# Shaping a minibinder against a MarR family regulator

The surface this binder covers is a set of helices and a connecting loop, rich in tyrosines and leucines and dotted with acidic side chains. It belongs to a MarR family DNA-binding transcriptional regulator from Eubacteriales.

Target sequence: MDLKKMVNQFYLDMVINELQLANYNHYQHVTYNSLLYLDIIAYKEKCTVSYIAEVLHVAKSAVTLKIKELEKLGLVVKKQSQQDKRVYYLYVNEKLLEEYKAYDRVLYAALDEIQVKYSKEDVENLCDMLGTINRHFQEEQIRVKQARIDK

Starting minibinder, 65 residues: MFFSLAGLARKAASLLYWLYQRGLASPDNPYYRTARDFARRNRRQVREAFDIVTGGRVDFEEVIR

Structure prediction before any mutation:
């Protein structure tokens, strides 16, 4: 069994599986930039305009305009903070949030099966192998960043 | 969170570009068909991701024709 071929095939199959399982039905009309906002809002607890502006390195006014657009489309809702009436928290709508959770549940079900089927040592070895891969990409990121700084 | 809407658009764009560069962007290729069909359904988002991935050097419409 060729490890390189197996890993490449796994990656390709996972991409294909995601493309086939994804249902963009409710957000086909939004821009790529809008998808970045939705991902951030879905991930960050108590997400605010200020947080998004910081993460994306854009002006708060630009974020506010995008959020109004996404609200108008029914994809984002605002909830006022009980502790500070000037603060609004951002959430994706419940249907969109379920899309994010449903996909994660498929992955977690597979991981649960692995943890039942294989020994603790086997699972620890898998985690180590994944960590080895991650470390090589992190080291390359540092090298590329340093090369850019030295220019 | 594992799932990313923006990430999926980028994955479709990257796969289309990878297949196109290798002459594998053919309707006979099921990987191409899957990525192309997704791109056609989500044309705006995938085009924008494709232009980022390719630096605007490759015509997206030619790739998904």
């Amino acid at each position: 069994m060729d490890l390189k071929k197996m890993v490449n095939q796994f990656y390709l199959d996972m991409v294909i599986n995601e493309l086939q399982l994804a249902n963009y039905n409710h957000y086909q009309h939004v821009t790529y930039n809008s998808l970045l906002y939705l991902d951030i809002i879905a991930y960050k607890e108590k997400c605010t305009v200020s947080y998004i502006a910081e993460v994306l390195h854009v002006a708060k006014s630009a974020v506010t305009l995008k959020i109004k657009e996404l609200e108008k489309l029914g994809l984002v809702v605002k909830k006022q903070s009980q502790q500070d009436k000037r603060v609004y928290y951002l959430y994706v709508n419940e249907k969109l949030l379920e899309e994010y959770k449903a996909y994660d549940r498929v992955l977690y079900a597979a991981l649960d099966e692995i943890q039942v089927k294989y020994s603790k040592e086997d699972v620890e070895n898998l985690c180590d192998m994944l960590g080895t891969i991650n470390r090589h990409f992190q080291e390359e990121q540092i090298r590329v960043k340093q090369a850019r700084i030295d220019k | 969170m594992f799932f990313s809407l923006a990430g999926l658009a980028r994955k479709a764009a990257s796969l289309l570009y990878w297949l196109y560069q290798r002459g594998l962007a053919s309707p006979d290729n099921p990987y191409y068909r899957t990525a192309r069909d997704f791109a056609r359904r989500n044309r705006r988002q995938v085009r924008e991701a494709f232009d980022i991935v390719t630096g605007g050097r490759v015509d997206f419409e030619e790739v998904i024709r």

All structures and binding effects here come from computation, not experiment. Each variant makes its replacements in the working design, meaning the best binder so far.

## The start of helix 1 and its surroundings

Can I order L5F with A25L without worrying about losing binding? Yes, binding is predicted to hold steady. The binder's Leu5 nestles among the target's Tyr24, Tyr27, Leu35, Leu38 and Tyr100. Phenylalanine trades Tyr24 and Leu38 for Leu96 and Tyr103, apparently an even exchange of nonpolar contacts. Binder position 25 has no lasting contact either way. The starting sequence remains the working design.

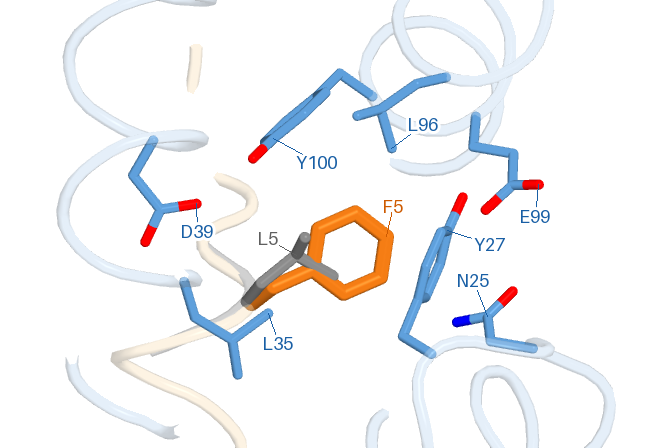
L5F, with the old side chain gray, the new one orange, and target residues including Tyr27, Leu35 and Tyr100 blue. These views use one predicted model apiece and draw its polar contacts as dashes; the text goes by what most predictions agree on, which may be fewer bonds.

Should the combination of L5F, A9P, S14F and R57E be avoided? Not necessarily; it is modelled as neutral. Binder Ala9 touches the target's Tyr32, and proline extends that contact to Tyr24 and Leu35. Binder Phe5 again finds nonpolar partners, while positions 14 and 57 make no steady contact. Proline's compact ring seems to fit this early in the helix, but nothing is carried forward.

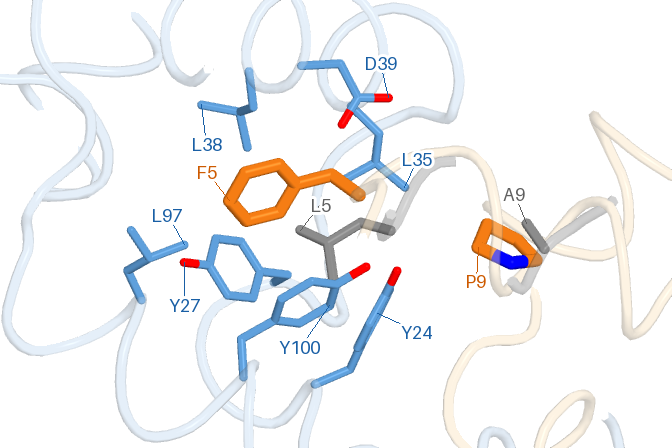
L5F and A9P near the target's Tyr24, Tyr27, Leu35 and Leu38.

Is the R10L and Y32F variant worth synthesizing if my goal is tighter binding? Probably not; predicted binding is unchanged. Binder Arg10 lies against the target's Tyr32 and hydrogen-bonds to it. Leucine keeps only the packing, which suggests the bond is dispensable. The binder's own Tyr32, in helix 2, has no steady target contact, nor does its replacement.

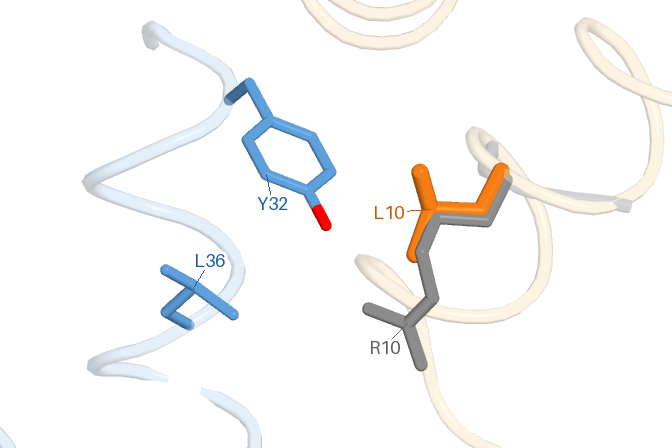
R10L beside the target's Tyr32 and Leu36.

Can I safely order S4T, L5Y, A6M and E48W together? No, predicted binding drops sharply. In the working design, binder Ser4, Leu5 and Ala6 all hydrogen-bond to the target's Asp39, and binder Glu48 bonds to the backbone of target Tyr32. The variant cannot be placed reliably, so its contacts are unknown. Crowding by larger side chains is plausible, but no single replacement can be blamed.

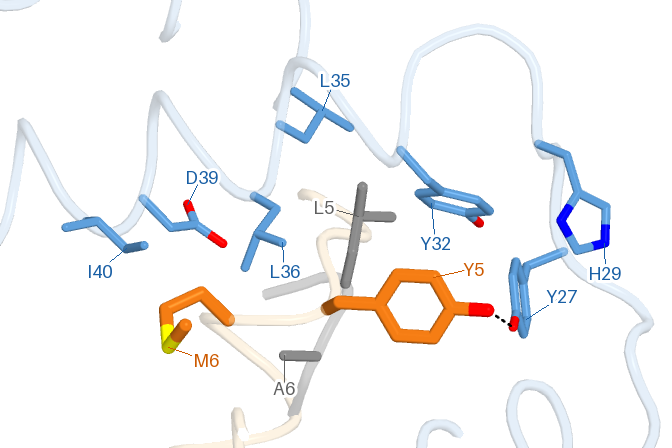
L5Y and A6M with the target's Tyr32, Leu35, Leu36 and Asp39.

Should L5R with Y32F be avoided? Not necessarily; binding is expected to stay level. Binder Arg5 still rests on the target's Tyr24, Leu35 and Tyr100, and adds a salt bridge to Glu99 and a hydrogen bond to Tyr100. Its long stem probably stands in for leucine while its charged tip finds polar partners. Binder position 32 again has no steady contact, and the working design stays.

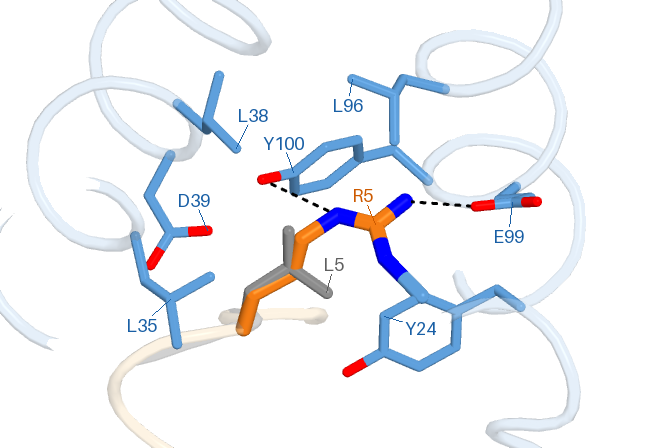
L5R among the target's Tyr24, Leu35, Glu99 and Tyr100.

## Helix 1 and the N-terminal loop

Is a variant with F3W, L8D, A12W and R44Q worth making for tighter binding? No, it is predicted to bind worse. Binder Leu8 covers the target's Glu18 and Leu19, and aspartate puts a negative charge beside that glutamate, a likely penalty. Both tryptophans find new contacts, but binder helix 2 loses packing on target Leu19, perhaps displaced by the binder's Trp12. Binder Gln44 touches target Thr31, as arginine did.

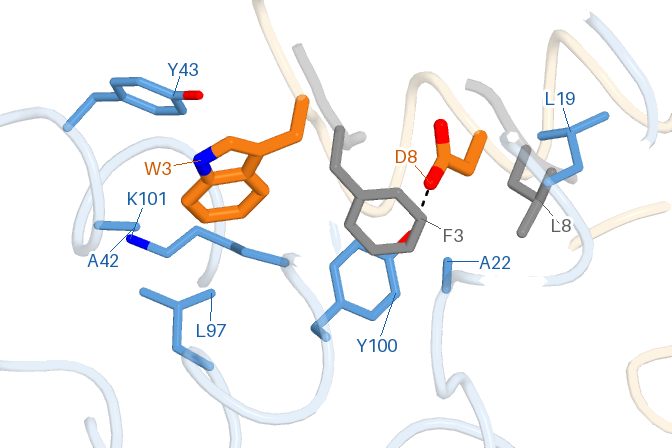
F3W and L8D with the target's Leu19, Tyr43, Leu97 and Tyr100.

Can I order L5F with K11E and keep my binding? No, the prediction is a drop. Binder Lys11 forms a salt bridge with the target's Glu18. Glutamate loses it, despite staying on target Val15 and hydrogen-bonding to target Tyr11. Binder Phe5 occupies its usual pocket and was tolerated earlier, so the charge reversal is the likelier cause.

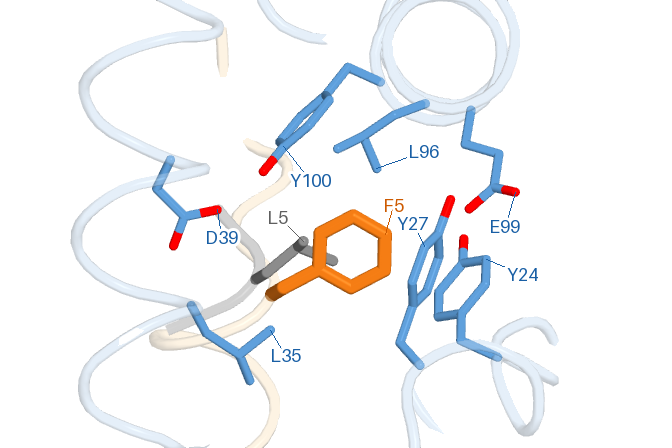
L5F among the target's Tyr24, Tyr27, Leu35, Leu96 and Tyr100.

Should I avoid combining L5F, A6L, A12V and Q45E? Yes, computed binding falls steeply. No dependable bound arrangement emerges, leaving only the old contacts as clues. Binder Ala6 fits against the target's Tyr32, Leu35 and Leu36, where leucine may be too large. Binder Ala12 only grazes target Leu19, but binder Gln45 hydrogen-bonds to the target's backbone, and a glutamate side chain lacks glutamine's ability to donate such bonds.

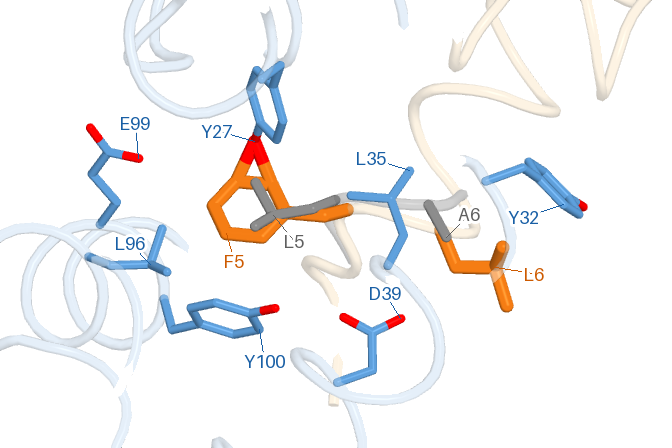
L5F and A6L with the target's Tyr32, Leu35, Asp39 and Tyr100.

Is F2Y with R41Q worth synthesizing for a tighter hold? Probably not; modelled binding looks unchanged. Binder Phe2 leans on the target's Tyr103 and Leu107, whereas tyrosine finds no lasting partner, so that packing appears to matter little here. In helix 2, binder position 41 only brushes the target as either arginine or glutamine. Neither replacement is kept.

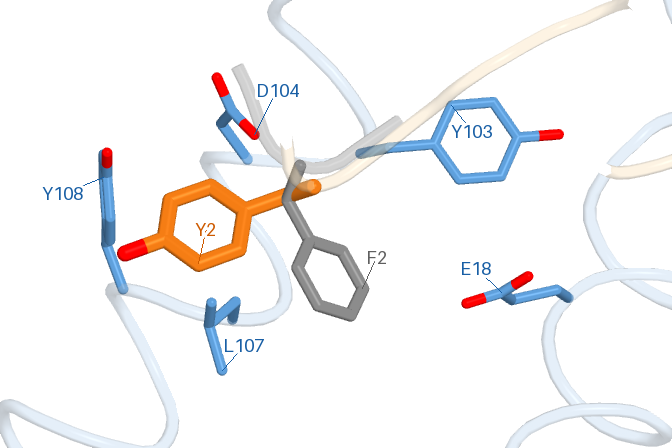
F2Y near the target's Tyr103, Asp104 and Leu107.

## The target's loop and the flanking helices

Can I order M1I with Q45G without worrying about losing binding? Yes, binding is predicted to improve, and this becomes the working design. In helix 3, binder Gln45 used its side chain to bond to the backbone of the target's Tyr27 and Val30. Glycine bonds to Val30 backbone to backbone, and binder Arg41 and Arg44 gain similar bonds to target Gln28. Removing the side chain may let the main chains draw together. Binder position 1 also swaps packing on target Tyr43 for a backbone hydrogen bond to target Asp104, so either replacement could contribute.

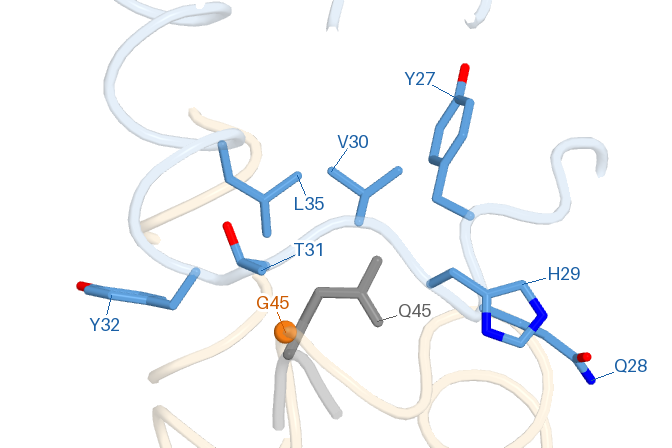
Q45G beside the target's Tyr27, Gln28, Val30 and Thr31.

Should R44E with G45Q be avoided? Yes, predicted binding drops. The restored glutamine recovers its side-chain bonds, but binder positions 41 and 44 lose their backbone bonds to the target's Gln28. Binder Glu44 also gives up arginine's packing on target His29 and Thr31. This supports a role for backbone pairing, though it does not separate the two replacements.

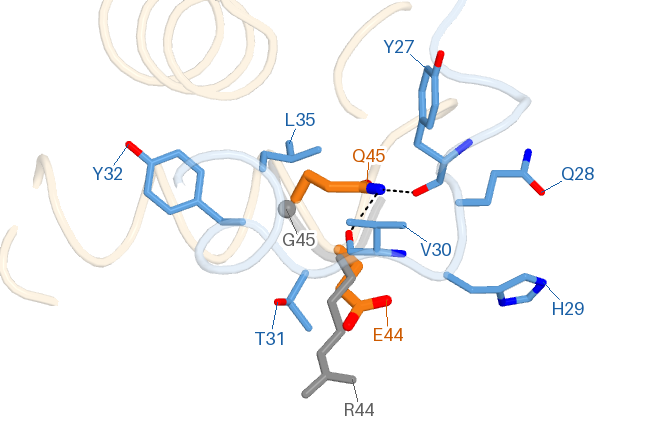
G45Q and R44E along the target's Gln28, His29, Val30 and Thr31.

Is the F3L, L5M, L8Y and R41Y variant worth making if I want tighter binding? No, it is expected to bind worse. Binder Leu3 loses phenylalanine's contact with target Glu99, and Met5 exchanges target Leu38 for Tyr27. The new tyrosines at 8 and 41 reach the target's Ala22 and Tyr24, respectively, while binder Thr34 leaves target Leu19. These mixed changes offer no clear explanation.

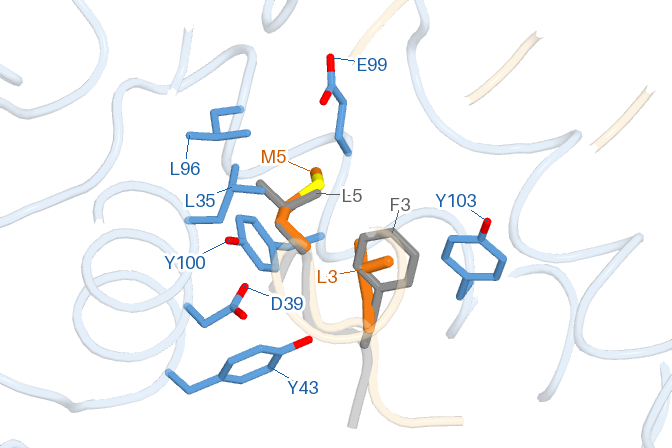
L5M and F3L with the target's Leu35, Tyr43, Tyr100 and Tyr103.

Can I order K11W with R41K at no cost to binding? No, modelled binding weakens. Binder Lys41 keeps the backbone bond to the target's Gln28 and adds bonds to Asn23 and Tyr27. Binder Trp11 lies on the target's Tyr11 and Val15 but cannot form lysine's salt bridge with Glu18. As with K11E, losing that charge pair is a plausible cause.

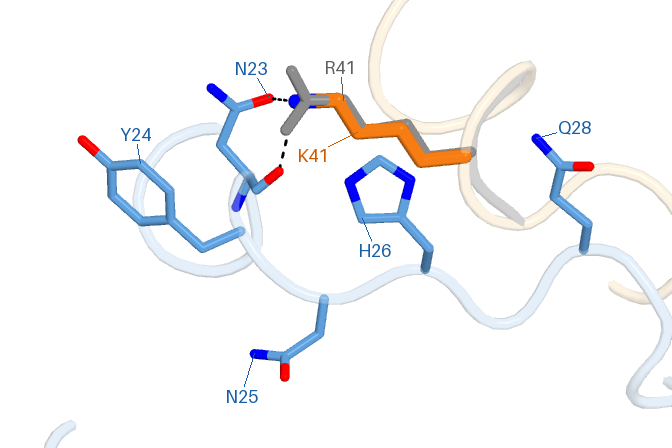
R41K near the target's Asn23, His26 and Gln28.

Should the set F2W, F38Y, R40Y and R41S be avoided? No, it boosts predicted binding, and all four replacements enter the working design. Binder Trp2 reaches target Leu107, where phenylalanine had only been skimming target Tyr43. In helix 2, Tyr38 retains contact with the target's Leu19 and Ala22 and adds Tyr24. Binder Ser41 also meets that tyrosine and extends the backbone pairing to target Tyr27, while binder Tyr40 preserves a backbone bond to target Gln28. A closer fit along the loop may explain the gain, but no replacement is tested alone.

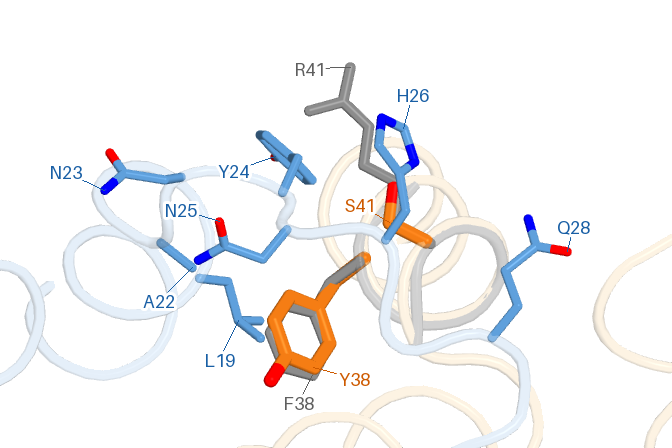
R41S and F38Y with the target's Leu19, Ala22, Tyr24 and Gln28.

Is F3Y with L5S, K11F and G45Y worth synthesizing for tighter binding? No, it is predicted to bind far worse. Binder Tyr3 loses contact with target Tyr103, the small, polar Ser5 gives up packing on target Leu38 and Tyr100, and Phe11 forfeits the salt bridge to target Glu18. Binder Tyr45 gains packing, but positions 40 and 41 lose their bonds to target Gln28, as though the ring props the chains apart.

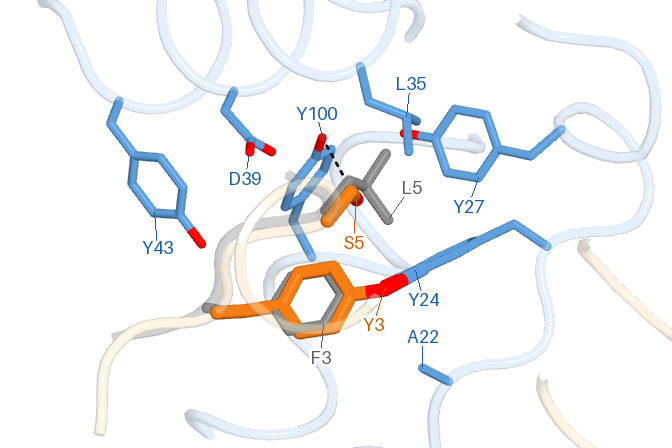
L5S and F3Y with the target's Leu35, Asp39, Tyr43 and Tyr100.

## The contact face of helix 1 and its neighbours

Can I order L8W, A9V, Y38F and E48L together without risking binding? No, a large loss is predicted. The variant's position on the target is too uncertain to read contacts from. Extra bulk at binder positions 8 and 9 could crowd the target's Leu19 and Tyr32, and leucine cannot reproduce binder Glu48's bond to the target backbone. Phenylalanine at 38 served in earlier working designs, making it a weaker suspect.

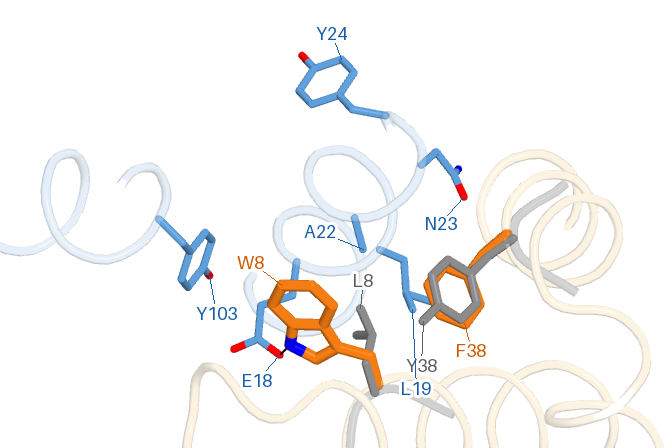
L8W and Y38F with the target's Glu18, Leu19, Ala22 and Tyr24.

Should F3Y with A9Y be avoided? Yes, computed binding drops a long way. Locally, both gain contacts: binder Tyr3 hydrogen-bonds to target Glu99, and binder Tyr9 reaches target Leu35 as well as Tyr32. Elsewhere, however, binder Ser41 loses its backbone bonds to the target's Tyr27 and Gln28, and binder Thr34 leaves target Leu19. The added bulk may lever helix 2 out of place.

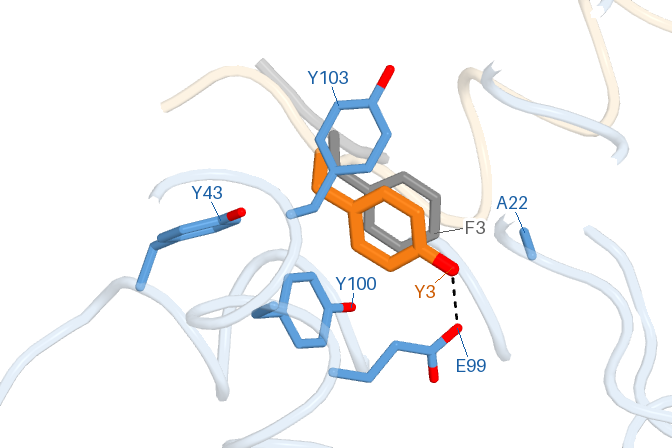
F3Y among the target's Tyr43, Glu99, Tyr100 and Tyr103.

Is the W2L, A6R, R10I and Y38L variant worth making for a tighter hold? No, it is expected to bind much worse. Binder Leu2 moves from target Leu107 to Tyr43, Ile10 hardly reaches target Tyr32, and binder Leu38 loses the target's Ala22 and Tyr24. Binder Arg6 keeps alanine's contacts but brings a large, charged group to a mostly nonpolar site. Lost packing and an awkward fit may both contribute.

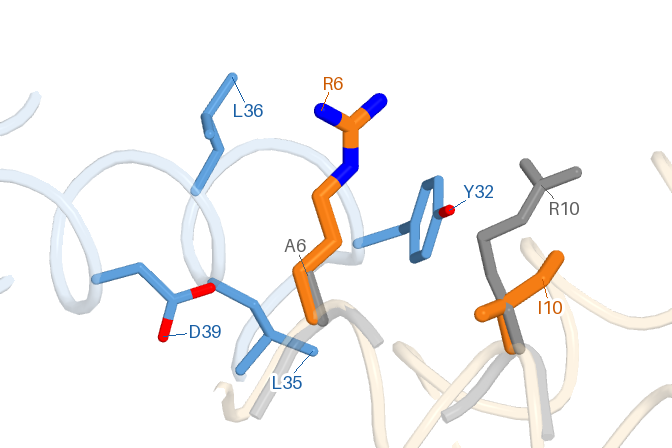
A6R and R10I beside the target's Tyr32, Leu35, Leu36 and Asp39.

## The whole interface

The best design overall carries M1I, F2W, F38Y, R40Y, R41S and Q45G. It is predicted to bind far better than the start, with a confidently modelled interface.

Final sequence: IWFSLAGLARKAASLLYWLYQRGLASPDNPYYRTARDYAYSNRRGVREAFDIVTGGRVDFEEVIR

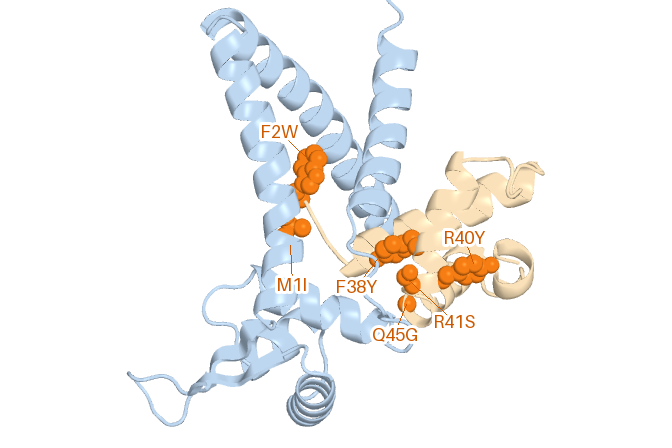
The final complex, with the target pale blue, the binder pale orange and side chains that differ from the start as orange spheres.

What does this target want from a binder? The predictions favor backbone pairing with its loop at Tyr27, Gln28 and Val30. In the binder, that goes with glycine at 45, serine at 41 and arginine at 44, supported by a tyrosine at 38 that covers the target's Leu19, Ala22 and Tyr24.

Toward the binder's N-terminus, they favor Phe3 against the target's Tyr100 and Tyr103, and hydrogen bonds from positions 4 to 6 to target Asp39. Binder position 5 seems to need a substantial nonpolar surface, which leucine, phenylalanine or arginine's stem can supply. Binder positions 6 and 9 do best when compact, with leucine at 8 over target Leu19 and lysine at 11 paired with target Glu18. In helix 3, they favor keeping Glu48 and its bond to the backbone of target Tyr32.

Because replacements always came in groups, these preferences are inferences. On that footing, the predictions argue against acidic side chains near target Glu18, bulk at binder positions 6, 9 and 45, and extra side-chain contacts won at the expense of backbone pairing with the loop.